# Fitting a minibinder to the sheet of an Actinoplanes lipoprotein

An exposed beta sheet can be a demanding surface to bind. On this lipoprotein from Actinoplanes, the site mixed hydrophobic side chains with polar and charged ones, so a partner had to cover the greasy patches without stranding groups that need water or a hydrogen bond.

Target sequence: MLVTALAVAGCDGGKDDVETKTIDDAKAVVQARAESVAGQLGGVLTRPSLLDAPCTGRRGESGGDGVYFIQGGYQVALPAAEHVATAARVRDEWKAAGWTITDNRTIGTTAILAATTPDEFKVHLESTVQGSALALLVYSPCYGSPSGGNHAAWQ

Starting 66-residue minibinder: MKVVVDGLELKPLDGRRYIATGPDLPDEVDYVFAIADPDIVPNYAMAFFYDKDGNLLEIKRATVEQ

A model of the two together, with the target as the first chain:
Amino acid sequence: MLVTALAVAGCDGGKDDVETKTIDDAKAVVQARAESVAGQLGGVLTRPSLLDAPCTGRRGESGGDGVYFIQGGYQVALPAAEHVATAARVRDEWKAAGWTITDNRTIGTTAILAATTPDEFKVHLESTVQGSALALLVYSPCYGSPSGGNHAAWQ
Amino acid sequence: MKVVVDGLELKPLDGRRYIATGPDLPDEVDYVFAIADPDIVPNYAMAFFYDKDGNLLEIKRATVEQ
Repeated sequence: MLVTALAVAGCDGGKDDVETKTIDDAKAVVQARAESVAGQLGGVLTRPSLLDAPCTGRRGESGGDGVYFIQGGYQVALPAAEHVATAARVRDEWKAAGWTITDNRTIGTTAILAATTPDEFKVHLESTVQGSALALLVYSPCYGSPSGGNHAAWQ
Repeated sequence: MKVVVDGLELKPLDGRRYIATGPDLPDEVDYVFAIADPDIVPNYAMAFFYDKDGNLLEIKRATVEQ
């Protein structure tokens, strides 16, 4: 006696929209990207700050589902006289790596450089006000939390 | 557009940069510098806290208010 049961378990959503990743793993990936950028700058990261934040949008409101990204904030020491030339070199390295440059400005000795990576990270370099360092911001793509919870703690 | 961290309103400096200085800061903090990019992250910015010697003390999330 053959009983054919067609039980189709729905796939976890998210491969078409977002990758699933724990917050700790997402922080590790952002840290690794930031360390690679610091290497391009010829420096090291100081005082890393890694914070989760909700991805915005109407689709997140429908699920309430813990779609988030990581904000990484860092500083890399670099003498002010080197900021503009270093940003120009790193811009060219990013272009060669297939990154899309989204901002590239010079205001006096202040350098501003931003890009989106092919894998949807956003990276921003900018001279600090004191001018002895570059601020480095790294934003991950959106991820789904494995638990599916909301990130309501982002007050 | 208003950028706030720890109850401090940061003033526009230029472009995407915001700053707070002066006596309303905690004693150990000389200035607070933030980068806000509403095209990337509409509601949040990263704020950098410096002492009088230019040492980075802390990076915190700032709120961006319209």

All structures and outcomes here came from computational prediction, and real binding may differ. Each variant carried one substitution and was compared with the template, the best design up to that point.

## Loops and strands facing the sheet

V41H produced a predicted gain and became the template. The histidine lay against the target's Phe69 and Tyr139, as the valine had, and its flat ring may have suited these aromatic neighbours better. Hydrogen bonds also appeared elsewhere, from binder Arg17 to target Thr110 and from binder Asp37 to target His124.

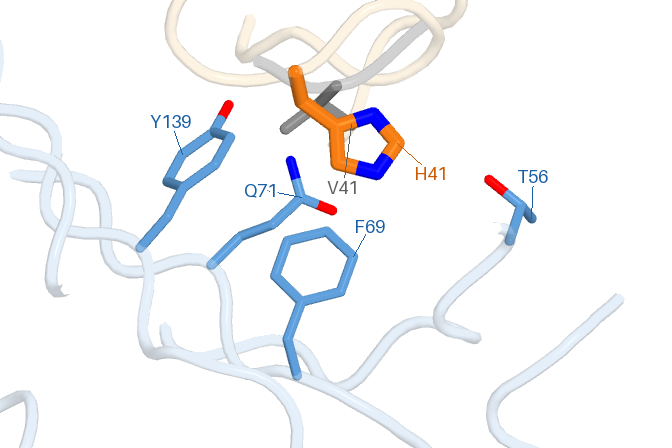
V41H near target Phe69 and Tyr139, with the old side chain gray, the new one orange and target residues blue. Throughout, dashed lines are the polar contacts of just the one model drawn; the text counts only contacts that most of the models share.

L56F brought a predicted loss. Both leucine and phenylalanine rested against the target's Arg47 and Gln75, but only leucine's backbone hydrogen-bonded to Arg47. The ring may have nudged this binder loop out of position.

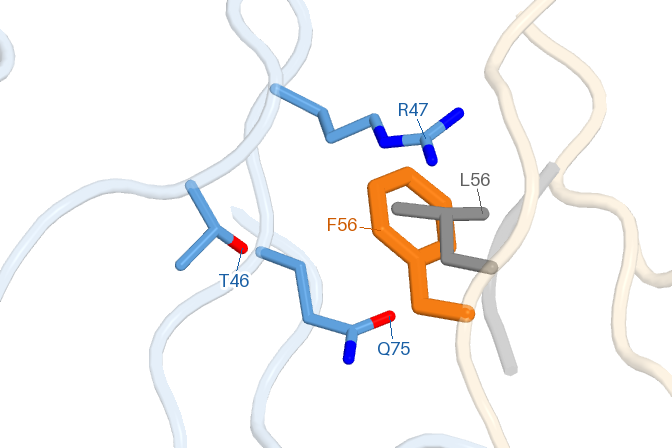
L56F beside target Thr46, Arg47 and Gln75.

With F48K, the predicted loss was large, and the complex could no longer be modelled with confidence. Binder Phe48 had covered the target's Ala135 and Leu137. Those side chains offer nothing to offset a charge, which probably made lysine costly to bury.

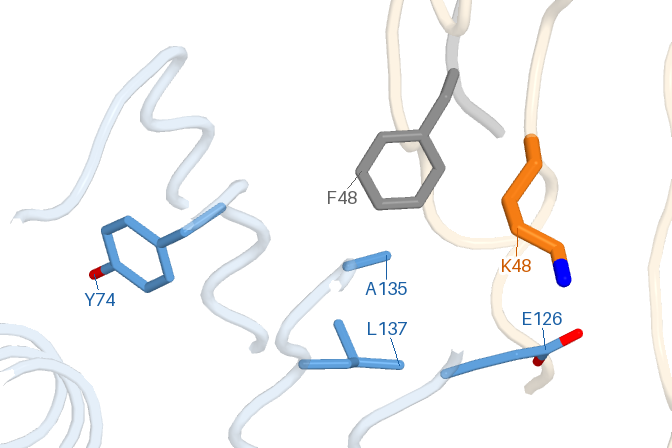
F48K among target Tyr74, Glu126, Ala135 and Leu137.

I59Y led to a large predicted loss, with no reliable placement of the binder. Its Ile59 had nestled against target Ser49, Gly73 and Tyr74 while making a backbone hydrogen bond to Ser49. Tyrosine was plausibly too long to fit where the chains came so close.

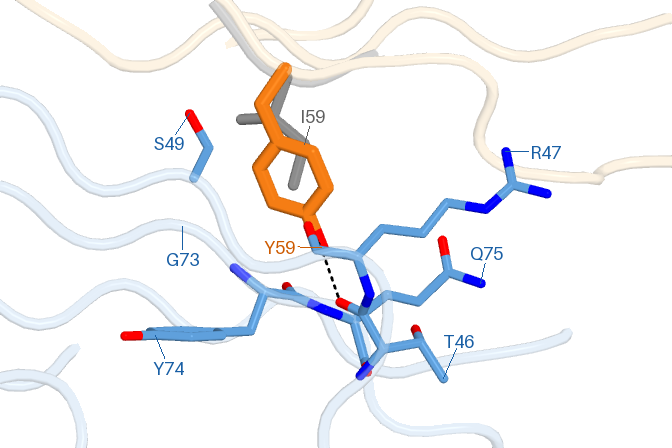
I59Y with target Arg47, Ser49, Gly73 and Tyr74.

## The flanks at target Val129 and Arg47

Y31F gave a predicted loss. The ring still met the target's Val129 and Gln130, so the local contacts did not explain the value of the missing hydroxyl. Farther away, binder His41 lost touch with target Tyr139, and binder Tyr44 with target Gln71.

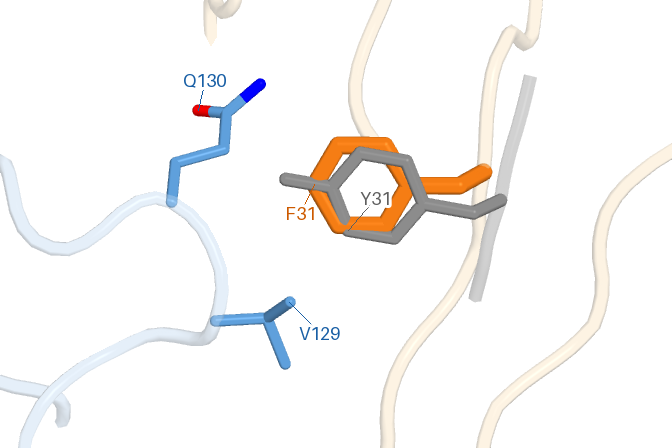
Y31F next to target Val129 and Gln130.

A predicted loss followed L56E. Glutamate might seem a natural partner for the target's Arg47, but no salt bridge formed. It hydrogen-bonded to target Thr46 and stayed against Gln75, giving up leucine's packing and backbone bond with Arg47. Both replacements at this position had lost that bond, suggesting that it mattered.

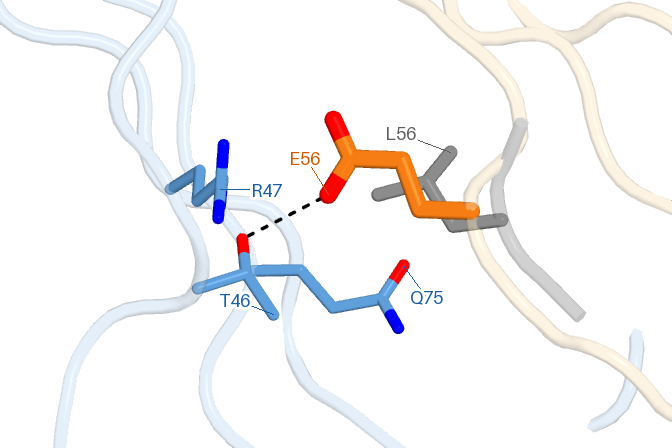
L56E alongside target Thr46, Arg47 and Gln75.

I35V, which trimmed one carbon from a binder strand, registered a predicted loss. Isoleucine had reached the target's His124 and Leu137; valine kept Leu137 but touched Glu126 in place of His124. Binder Phe33 also slipped off target Thr128, so the smaller residue may have loosened the surrounding fit.

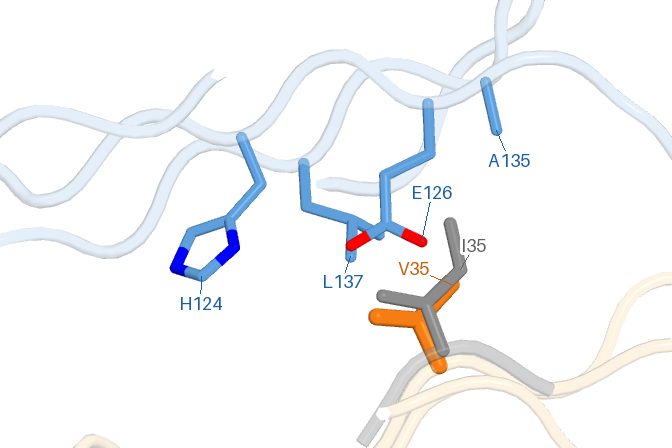
I35V facing target His124, Glu126 and Leu137.

For L57W, the result was a predicted loss. This strand position met the target through a backbone hydrogen bond to Arg47, which survived, and the indole added no contact. Binder Arg17 lost its hydrogen bonds to target Thr110 and Ser127, though the link to the substitution was unclear.

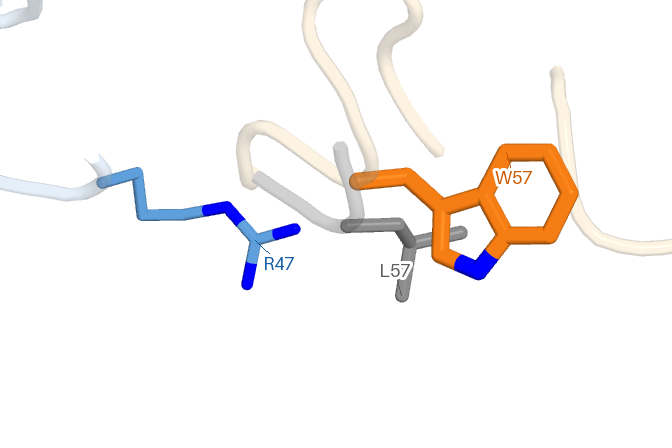
L57W close to target Arg47.

F33D caused a large predicted loss and left the binder's position uncertain. Phenylalanine had lain across Thr128 and Val129 in a target loop. Aspartate probably failed both by covering less of that surface and by bringing a strongly hydrated charge up against it.

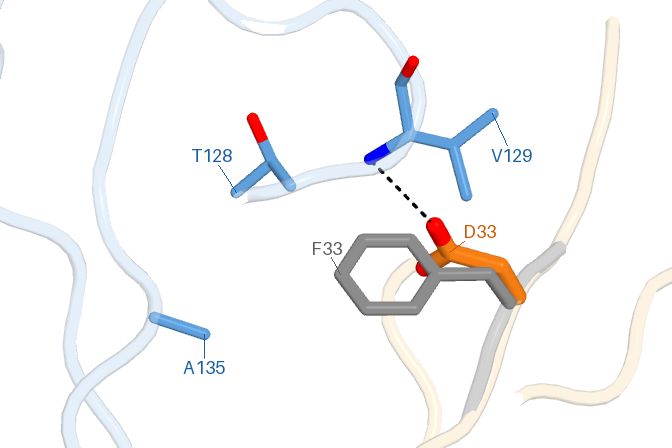
F33D with target Thr128, Val129 and Ala135.

## The Glu126 patch and the Pro54 side of the target

D14G came out as a predicted loss. Binder Asp14 had sat near the like charge of target Glu126, whereas glycine made no lasting contact. Binder Arg17 lost its hydrogen bonds to target Thr110 and Ser127. Perhaps glycine's flexibility unsettled the strand, outweighing any relief from repulsion.

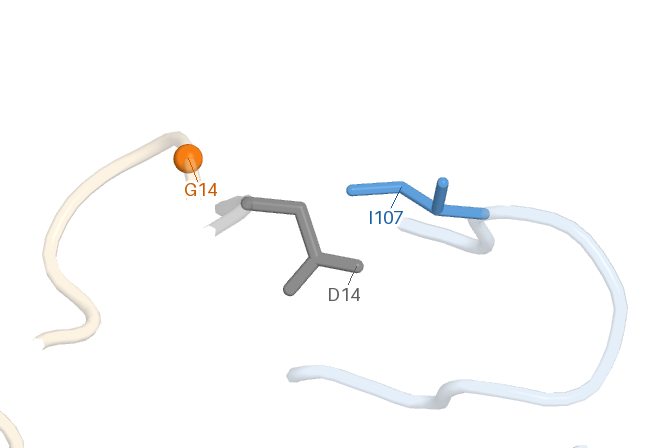
D14G in the vicinity of target Ile107.

Y44I resulted in a predicted loss. The template's tyrosine spread across target Ala53, Pro54, Phe69 and Gln71, while isoleucine missed Phe69 and only grazed the rest. A broad ring, which can stack against proline, apparently served better than a compact hydrophobic group.

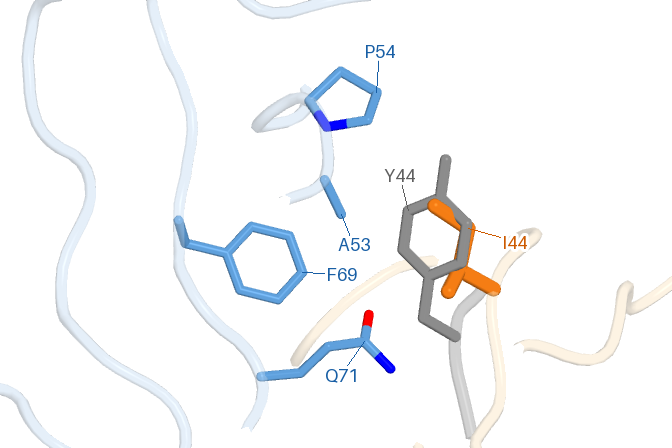
Y44I opposite target Ala53, Pro54, Phe69 and Gln71.

R16N delivered a large predicted gain and was carried into the template. In this binder loop, arginine had formed a salt bridge with target Asp103 but also approached the positive Arg105. Neutral asparagine kept the contact with target His124 and hydrogen-bonded to Glu126 through both backbone and side chain. Binder Tyr44 gained a backbone bond to target Tyr139, although binder Arg17 lost its salt bridge to Glu126. Less repulsion and a closer fit may both have contributed.

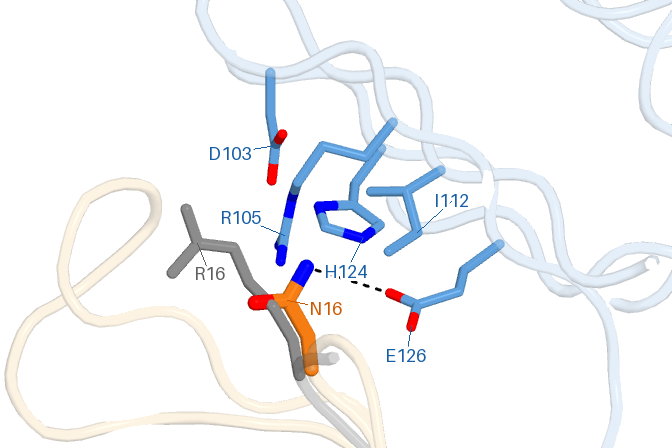
R16N amid target Asp103, Arg105, His124 and Glu126.

## Around target Gln71 and the Val129 loop

R61Y incurred a large predicted loss. The binder's arginine had lain along target Leu51 and hydrogen-bonded to Gln71 and the backbone of Asp52. Tyrosine retained the Asp52 bond and touched Ala53, but let go of Leu51 and Gln71. A rigid ring presumably could not reproduce arginine's flexible stem and multiple donors. Binder Asn16 also lost its bonds to target Glu126.

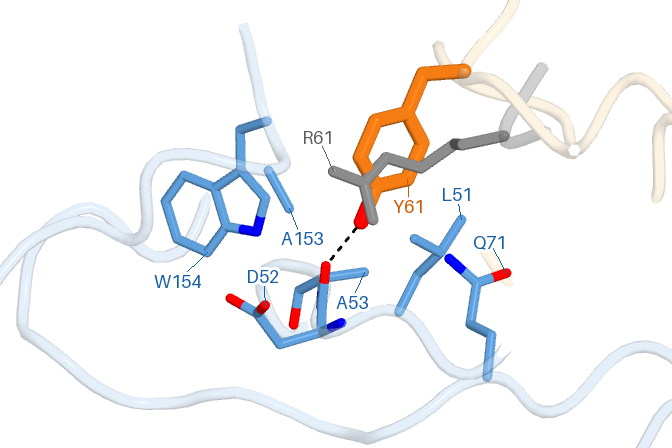
R61Y near target Leu51, Asp52, Ala53 and Gln71.

D53N left the prediction essentially unchanged, and the template stayed as it was. Either residue in this binder loop only brushed target Gln130, so the charge probably had little to act on.

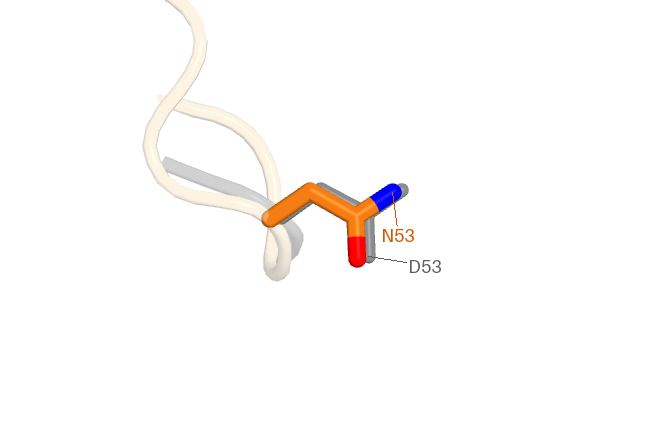
D53N, with no target residue near enough to be drawn.

F33Y yielded a predicted loss. The ring still covered target Thr128 and Val129, but its hydroxyl found no hydrogen bond to the target, and binder Ile19 lost contact with Val129. Together with the aspartate variant, this suggested a preference for a wholly nonpolar side chain.

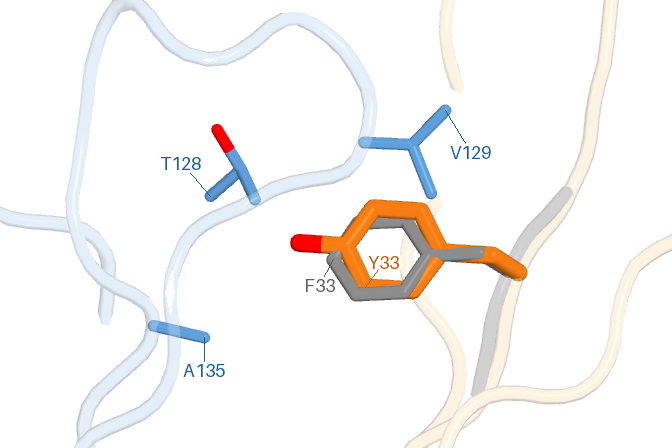
F33Y beside target Thr128, Val129 and Ala135.

A45G earned a predicted gain and entered the template. The backbone hydrogen bond to target Gln71 persisted, and removing the methyl may have let the binder strand settle differently. At target Glu126, binder Arg17 recovered its salt bridge and Ile35 made contact, while Asn16 lost its hydrogen bonds. Those asparagine bonds were therefore not essential to a favorable prediction.

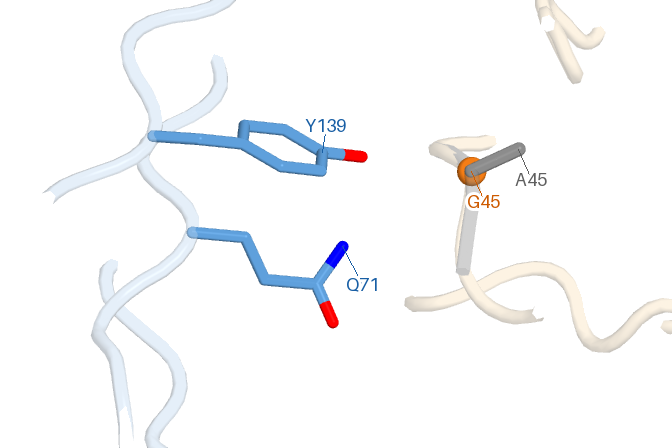
A45G with target Gln71 and Tyr139.

## The interface as a whole

The best design combined V41H, R16N and A45G. It showed a large predicted gain over the start, with a confidently modelled interface.

Final sequence: MKVVVDGLELKPLDGNRYIATGPDLPDEVDYVFAIADPDIHPNYGMAFFYDKDGNLLEIKRATVEQ

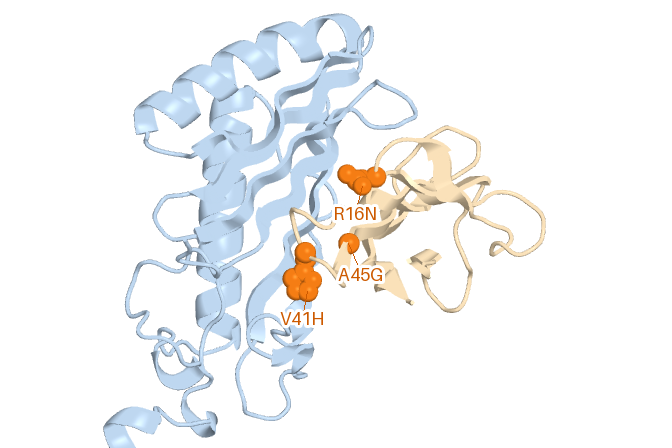
The final complex, with the target pale blue, the binder pale orange and side chains that differ from the start as orange spheres.

The predictions favored a hydrophobic centre of closely matched shape: binder Phe33 on target Thr128 and Val129, Phe48 on Ala135 and Leu137, Ile35 reaching His124, and Ile59 against Gly73 and Tyr74. Binder Met46 also made broad contact, but was never varied. Rings were preferred toward the sides, with binder His41 at target Phe69 and Tyr139, Tyr44 over Pro54, and Tyr31 over phenylalanine despite its lack of a steady final contact.

Backbone hydrogen bonds ran from binder Leu56 and Leu57 to target Arg47, from Ile59 to Ser49, and from Gly45 to Gln71. Among polar residues, the models favored arginine at binder position 61, bridging target Asp52 and Gln71, and neutral asparagine at 16, while binder Arg17 paired with target Glu126. The changes to avoid, on these predictions, were charge at binder positions 33, 48 or 56, bulky aromatics at 56, 57, 59 or 61, a hydroxyl at 33, and smaller side chains at 14, 35 or 44.